# Side-chain swaps in a nanobody against 4,4'-diaponeurosporenoate glycosyltransferase

The target is bacterial 4,4'-diaponeurosporenoate glycosyltransferase.

Target sequence: MSNSTRFDLSVIIPARNEAALIGRTLDAVLASIADLHTFDPHTNVEVFVIDDASSDQTREIVYRYTEHHGVRLLVCKHSKAASARNIGVRVTSGRVLVFVDADTLMAPHTLRAIKQHCDVQGHQAGITRLVSLEGGLRAWAWWTFWEHVRRLPVPRAKAMPALMFCTRDAFEQFGPFDENVRIGEEWPILARVYHAHPHLFIYDRTIPAQTSSRRMELQPWGYARTLLKYVWAILHVSGRIEYTDRLRHTSHHGKEPT

Starting nanobody, numbered sequentially along the chain: QVQLVESGGGLVQPGGSLRLSCAASGFIFSYDIFGWFRQDPGKEREFVAALFERFGYTAYADSVKGRFTISRDNAKNTLYLQMNNPKPEDTAVYYCARRTLVGRGGPNRLEYYWGQGTQVTVSS

Predicted structure:
Amino acid sequence: MSNSTRFDLSVIIPARNEAALIGRTLDAVLASIADLHTFDPHTNVEVFVIDDASSDQTREIVYRYTEHHGVRLLVCKHSKAASARNIGVRVTSGRVLVFVDADTLMAPHTLRAIKQHCDVQGHQAGITRLVSLEGGLRAWAWWTFWEHVRRLPVPRAKAMPALMFCTRDAFEQFGPFDENVRIGEEWPILARVYHAHPHLFIYDRTIPAQTSSRRMELQPWGYARTLLKYVWAILHVSGRIEYTDRLRHTSHHGKEPT
Amino acid sequence: QVQLVESGGGLVQPGGSLRLSCAASGFIFSYDIFGWFRQDPGKEREFVAALFERFGYTAYADSVKGRFTISRDNAKNTLYLQMNNPKPEDTAVYYCARRTLVGRGGPNRLEYYWGQGTQVTVSS
Repeated sequence: MSNSTRFDLSVIIPARNEAALIGRTLDAVLASIADLHTFDPHTNVEVFVIDDASSDQTREIVYRYTEHHGVRLLVCKHSKAASARNIGVRVTSGRVLVFVDADTLMAPHTLRAIKQHCDVQGHQAGITRLVSLEGGLRAWAWWTFWEHVRRLPVPRAKAMPALMFCTRDAFEQFGPFDENVRIGEEWPILARVYHAHPHLFIYDRTIPAQTSSRRMELQPWGYARTLLKYVWAILHVSGRIEYTDRLRHTSHHGKEPT
Repeated sequence: QVQLVESGGGLVQPGGSLRLSCAASGFIFSYDIFGWFRQDPGKEREFVAALFERFGYTAYADSVKGRFTISRDNAKNTLYLQMNNPKPEDTAVYYCARRTLVGRGGPNRLEYYWGQGTQVTVSS
């Protein structure tokens, strides 16, 4: 019993129809584990992909990683990303939770930095700097704008993570993710940690994560439409956050689905 | 099968420079991670530098950062460690190492392939 493997970090990847990028996302996670192990070879990391009823080749690509690389896969019925993330927390045991979207490539030093934040510096939650995977002036302007917003000393500004982390204890206190919304389900956790313990929240801008902006680039008025969705979510999701220790499974129904 | 052969070790004065080489033979995958480790007698091997070529990323131990540089010549399949401004505490046997990005049995299983080592002595 005393020799059971305990995990230090749990990397949770909600995925739905991400065949184009999930392989690269998993490679980036595995490179970050390799970097971490270069400095601390005894740290145990688990990787769990939660597939939300993908209809493309997402599961087939992930299966290659389960067979040869110990990545774990769970397939769930069609649900929202919040449900997939909450399932990921329930099936993992790491004391530090790392949530990364299936179209987001973490830098190699990411997991080592997160471990240092949580284990050495005592941070309870954090987000990283986001840059466009595709590039371009519009994508650059978009992420530059949100970088400035997320630096504001206001709980509601801690929004739009494609990569976020928290301790399991903080998740138990300020979670779970709100399964009743489609946009901003993770923002209340970040806002609650910042409100309760602003010095234990970290926005580490030295950790870049490359995230896809293709959906905004490919749709008519994509950036403007997404901005309006985020403004609506801020007004109706973040504006109704209750800052209590036990705000779990709340009926937070102010946001209309799109 | 990949083989790693180190060369370039020897005696160097403090503040001088030395370049270690590691010739790799065999097939090299782009996701391989190459590194340099060192070992004092009676101690465990200590990380020095690593190259994640696929990601354009290098990592260094704090004790050598700013003084040592890892690089690779793809045409010669040769890994280098440039040791500038060496100090007496850098005296050790230096090992070239290779690992795959992905280990069998999960992400926590480390599988290193080692060279035979080359002695570096920094005179005091």

All structures and binding effects described here are inferred by computation, and none has been measured.

## CDR3 and its surroundings

The first design carries N108->Y in CDR3, and its predicted binding is far worse than that of the reference, the best design so far and at present the starting nanobody. The original asparagine hydrogen-bonds to target H37 and the backbone of V45, and lies against N44. The tyrosine variant yields no reliable placement on the target, so its contacts cannot explain the loss.

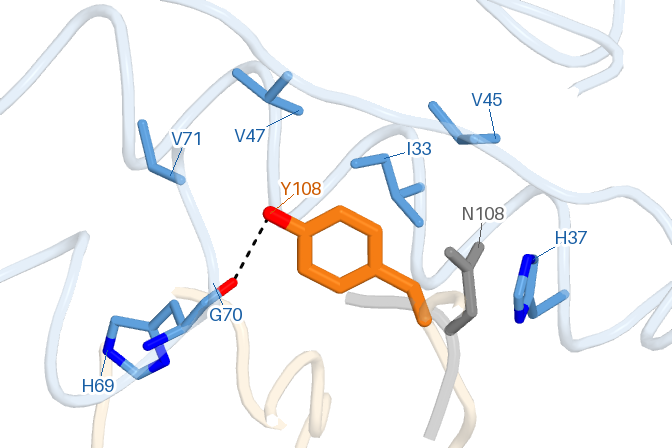
N108->Y near target I33, H37, V45, V47 and H69, with the old side chain in gray, the new one in orange and target residues in blue. These views use one predicted model apiece and draw its polar contacts as dashes; the text follows the consensus of the predictions, so the two can differ.

Under N108->Y together with Y112->N, also in CDR3, predicted affinity moves downward. Y108 now occupies a largely hydrophobic patch formed by target L30, I33, V45, V47 and H69, while binder position 112 gives up a marginal contact with target T38. The nanobody repositions, losing hydrogen bonds from its Y31 to target D27 and from its Y57 to target D35. These losses may outweigh the new packing.

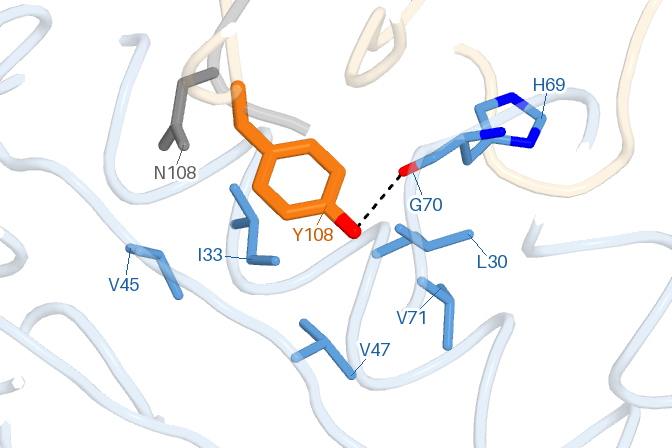
N108->Y among target L30, I33, V45, V47 and H69.

The CDR3 mutant P107->R is classed by prediction as strongly affinity-reducing. The proline rests against target I33 and G70, and its backbone hydrogen-bonds to H37. No dependable complex emerges with arginine. In this binding arrangement, a long, charged side chain may fit poorly where the compact ring sits.

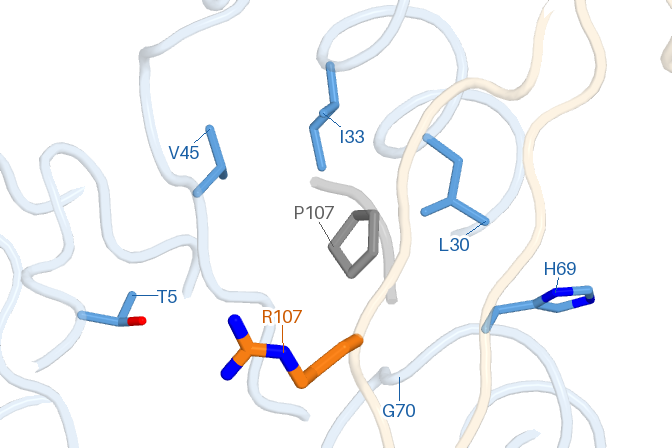
P107->R, overlaid on the earlier design's pose, near target L30, I33, V45 and G70.

In the modelled complex, the design combining I33->V in CDR1, F55->W in CDR2 and N108->Y binds about as favorably as the reference. Binder residue 33 only grazes target A34 in either form. F55 touches target A28, A31 and P108, whereas W55 lies along D27, L30 and A31 and hydrogen-bonds to the D27 backbone. Y108 fills the same patch as before. As the binder moves, its R54 gains a salt bridge to target D27, but several CDR3 contacts disappear, so gains and losses may cancel.

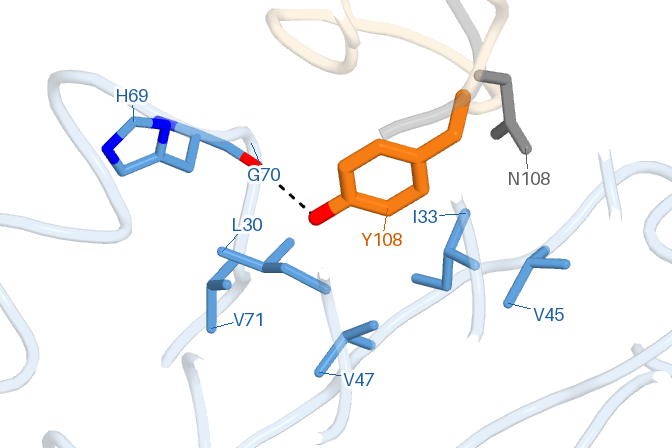
N108->Y beside target L30, I33, V45, V47 and H69.

Bearing G103->T, G106->Y and P107->Y, all in CDR3, the binder is expected to bind much less strongly. The two glycines skim the target loop around H69, and the variant has no trustworthy bound structure. Added bulk could crowd that loop or distort CDR3, although no single swap can be blamed.

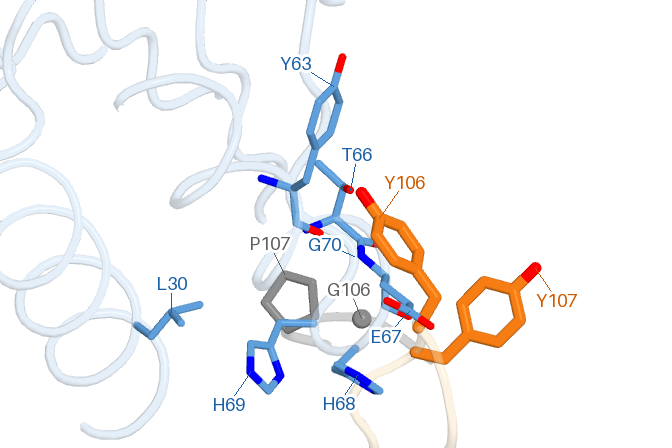
G106->Y and P107->Y, overlaid on the earlier design's pose, near target E67, H68, H69 and G70.

The predicted interface for N108->I is likely about as good as that of the reference. Isoleucine trades the asparagine's hydrogen bond to target H37 for nonpolar contact with I33, V47 and G70, and bonds to V45 backbone to backbone. The binder settles differently, gaining the salt bridge from R54 to target D27 but losing the hydrogen bond from Y57 to target R112. The patch appears to accept a hydrophobic residue without necessarily rewarding it.

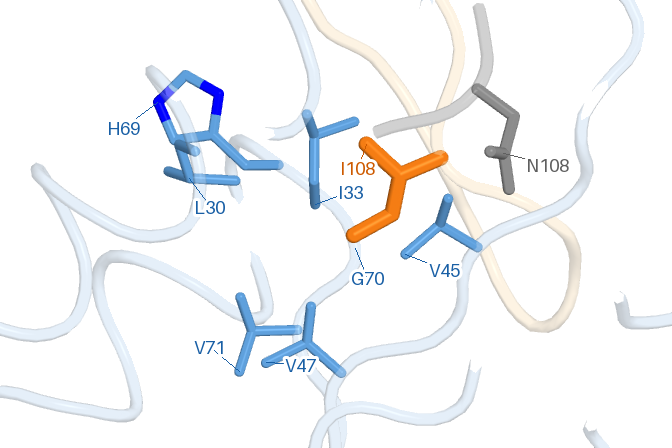
N108->I near target I33, V45, V47 and G70.

The next design joins Y31->I in CDR1 with G103->S and N108->Y, and its predicted binding improves. Position 31 surrenders its hydrogen bond to target D27 and only brushes H69, while S103 stays at the edge of the H69 loop. Y108 covers target L30, I33, V45 and V47 and hydrogen-bonds to the H69 backbone. In the adjusted pose, binder R54 pairs with target D27 and binder R99 bonds to target T38.

Because N108->Y alone fares so badly, the benefit seems to depend on the combination. Removing Y31 may leave D27 more available to R54, though that salt bridge also forms with Y31 present. This design becomes the reference, and all three swaps carry forward.

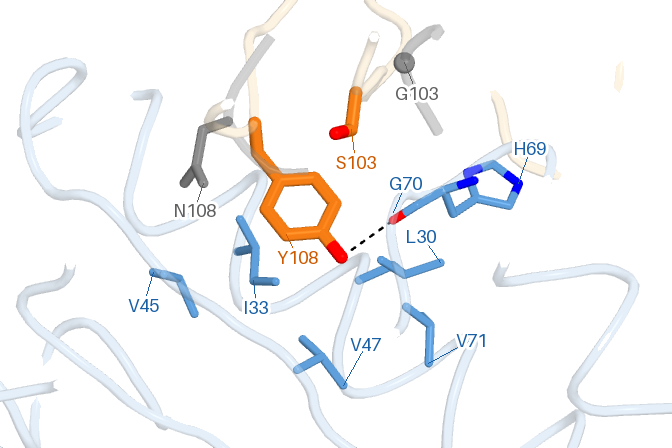
N108->Y and G103->S with target L30, I33, V45, V47, H69 and G70.

## CDR2 and the target helix

Under F55->Y, computed affinity falls. The phenylalanine lies across target D27, A28 and A31 on the helix and reaches P108 in a nearby loop. Tyrosine adds a hydrogen bond to the A28 backbone but loses contact with D27, and binder L101 parts from target A34. The new bond may not repay the cost of taking a hydroxyl out of water on this largely nonpolar surface.

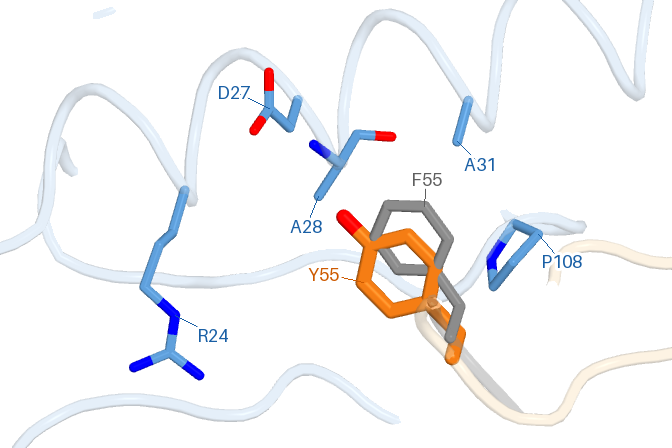
F55->Y near target D27, A28, A31 and P108.

The mutant F55->W is predicted to be affinity-enhancing. Tryptophan keeps all the target partners of phenylalanine, and its broader ring plausibly covers the small alanines and the proline more fully. Binder L101 leaves target A34 here too, so that loss does not account for the difference from tyrosine. W55 is retained in the new reference.

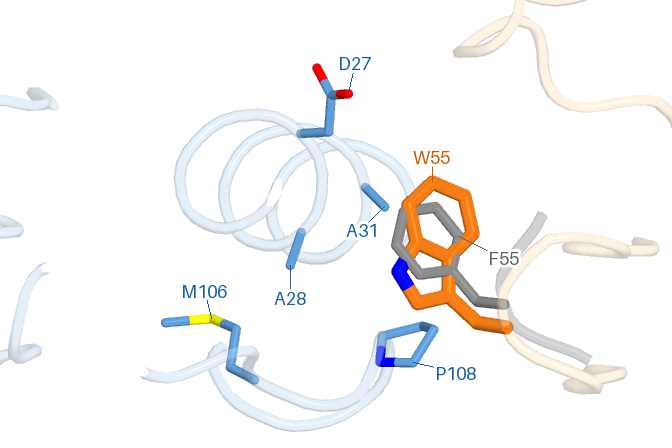
F55->W against target D27, A28, A31 and P108.

When modelled with the target, the design with F52->L and R54->K in CDR2, plus P107->R, binds far less favorably than the reference. F52 spans target A31, A34, D35 and P108, whereas leucine makes no lasting contact. Lysine keeps the positive charge but loses the salt bridge to target D27. Position 107, which in the reference now faces target T5 and N44, gains a hydrogen bond to N44. Binder framework residue F47 also lifts off target T38 and F39, suggesting a broad loss of grip on the helix.

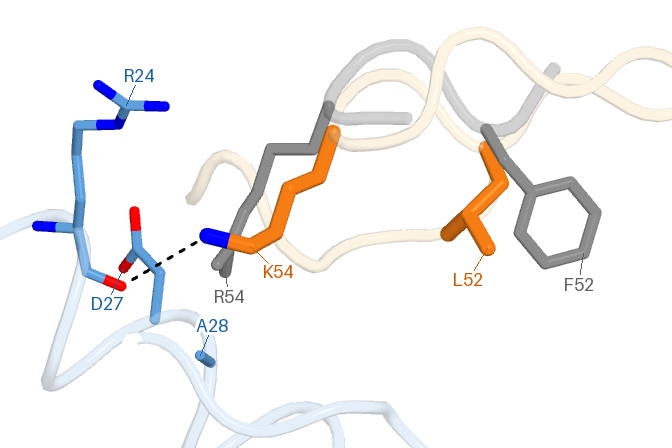
F52->L and R54->K, with the old binder superimposed on the new pose, near target R24, D27 and A28.

With R54->K, Y57->R and S103->G, the binder is predicted to hold the target much more weakly. Y57, in CDR2, hydrogen-bonds to target D35 and R112 and rests against P108 and H109. Arginine sustains none of this, perhaps partly because R112 repels it. K54 again touches target D27 without a salt bridge, and binder F47 again loses its contacts. A new backbone bond from G103 to target H68 evidently does not compensate.

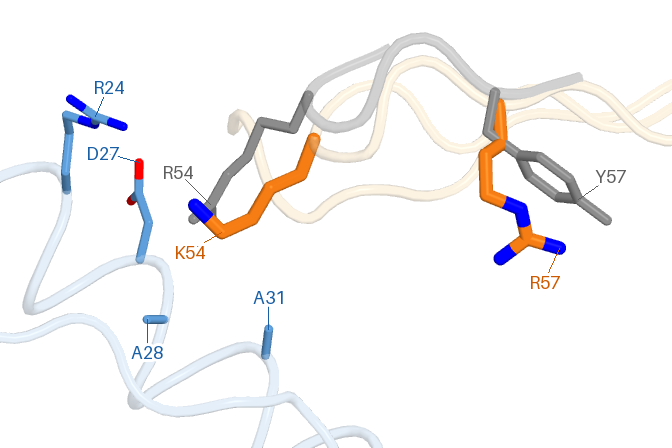
Y57->R and R54->K, with the old binder superimposed on the new pose, near target R24, D27, A28 and A31.

## Contacts across the binding loops

The computed interface for F52->Y, W55->D and Y108->L is likely far worse than that of the reference. No credible bound arrangement is found, so any explanation rests on the old contacts. Aspartate replaces a broad ring with a negative charge beside target D27, leucine cannot reproduce the side-chain hydrogen bonding of Y108, and Y52 brings a hydroxyl toward the target's alanines. Their separate costs are unknown.

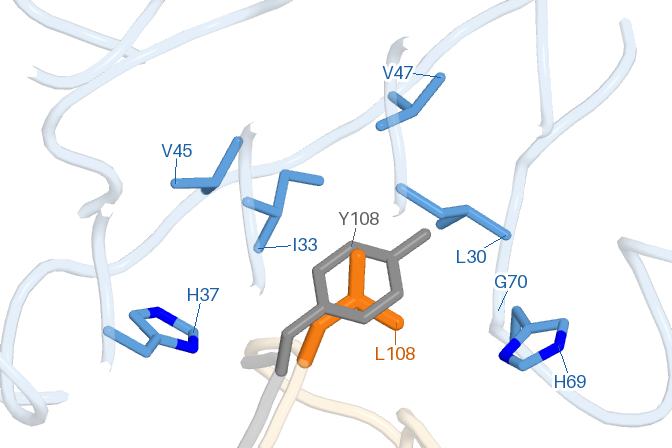
Y108->L near target L30, I33, V45, V47 and H69.

For the design with I31->P, Y57->G and Y108->V, predicted binding worsens sharply. In the current reference, I31 touches target D27, L30 and H69, and proline could reshape its loop. Glycine removes the Y57 side chain altogether, and valine is probably too short to span the patch that Y108 covers. The variant's position on the target is too uncertain to test these explanations.

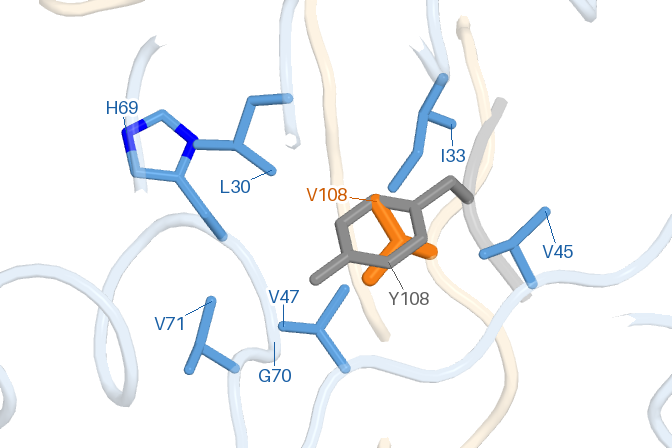
Y108->V near target L30, I33, V45, V47 and H69.

Under the CDR3 swaps R99->M and P107->R, predicted affinity moves upward. Methionine gives up the hydrogen bond to target T38 and finds no stable partner. R107 keeps the proline's contact with target N44 but not T5, and binder L101 regains target A34. These modest changes do not clearly explain the gain, and neither swap can take sole credit. Arginine may be tolerated at 107, unlike in the starting nanobody, because the position no longer sits against target I33. Both swaps enter the reference.

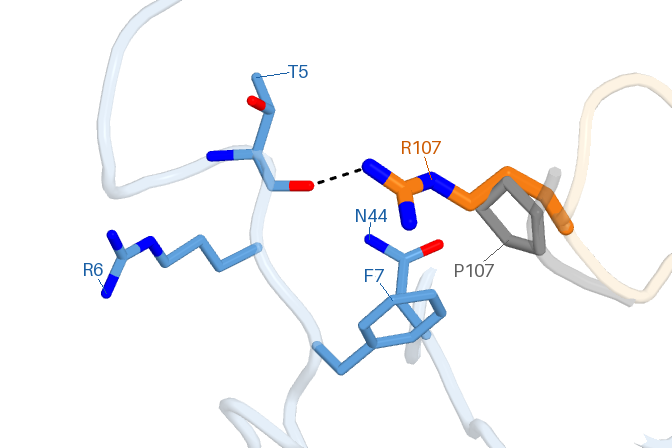
P107->R near target T5, R6, F7 and N44.

The design combining F52->L with the CDR3 swaps Y108->F and L110->N is classed by prediction as strongly affinity-reducing. L52 touches target A31 and P108 but loses A34 and D35. F108 preserves most of the hydrophobic packing, yet lacks the hydroxyl and loses the bonds to the target's H69 and G70 backbone. N110 exchanges the leucine's contacts with target A34, H37 and T38 for a hydrogen bond to the A34 backbone. Each loss could contribute, and the reference stands.

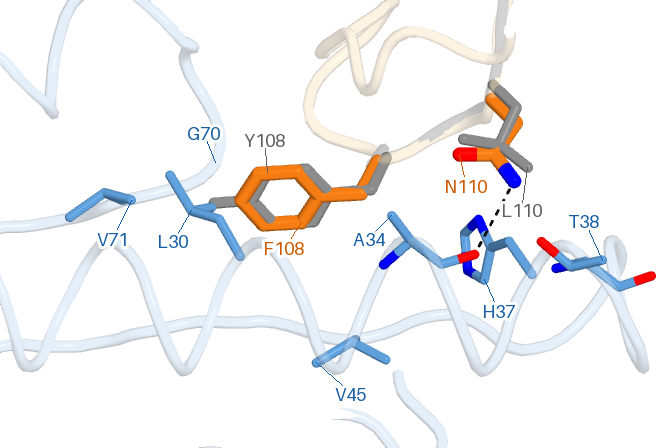
Y108->F and L110->N near target L30, A34, H37, T38, V45 and G70.

## What the target asks of a binder

The best design carries Y31->I, F55->W, R99->M, G103->S, P107->R and N108->Y. It is predicted to bind far better than the starting nanobody, with a confidently modelled interface.

Its sequence is: QVQLVESGGGLVQPGGSLRLSCAASGFIFSIDIFGWFRQDPGKEREFVAALFERWGYTAYADSVKGRFTISRDNAKNTLYLQMNNPKPEDTAVYYCARMTLVSRGGRYRLEYYWGQGTQVTVSS

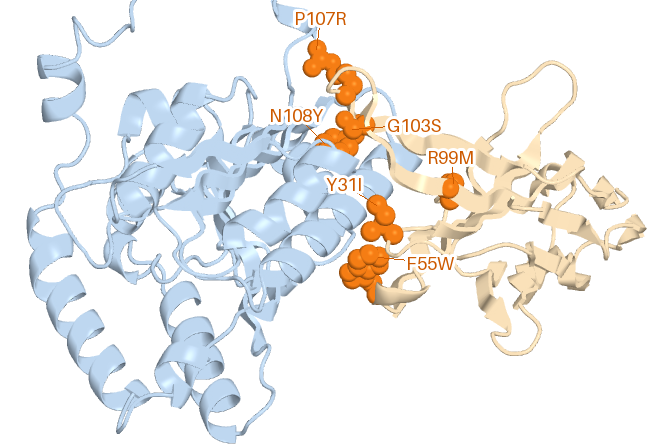
The whole final complex, with the target in pale blue, the binder in pale orange and side chains that differ from the start as orange spheres.

The predictions favor broad, mostly nonpolar coverage of the target helix from D27 to F39. Binder W55 and F52 supply aromatic rings over its alanines, L101 and L110 add aliphatic packing, and framework F47 and A59 meet target F39. Position 55 offers the clearest single-swap evidence, with tryptophan ahead of phenylalanine and tyrosine behind it.

Polar groups appear most useful where they have specific partners: binder R54 with target D27, and Y57 with target D35 and R112. At binder position 108, the favored design uses a tyrosine that both covers the target's L30, I33, V45 and V47 patch and bonds to the H69 and G70 backbone. That tyrosine depends on context, yielding a gain only when introduced with I31 and S103. Likewise, R107 is favored only in the later pose and alongside M99.

The predictions discourage smaller residues at binder positions 52 and 108 once this arrangement is in place, lysine at 54, acidic charge at 55, loss of the tyrosine at 57, a polar residue at 110, and bulky rings at 106 and 107. These warnings come from combined swaps, so they are less certain for any one position.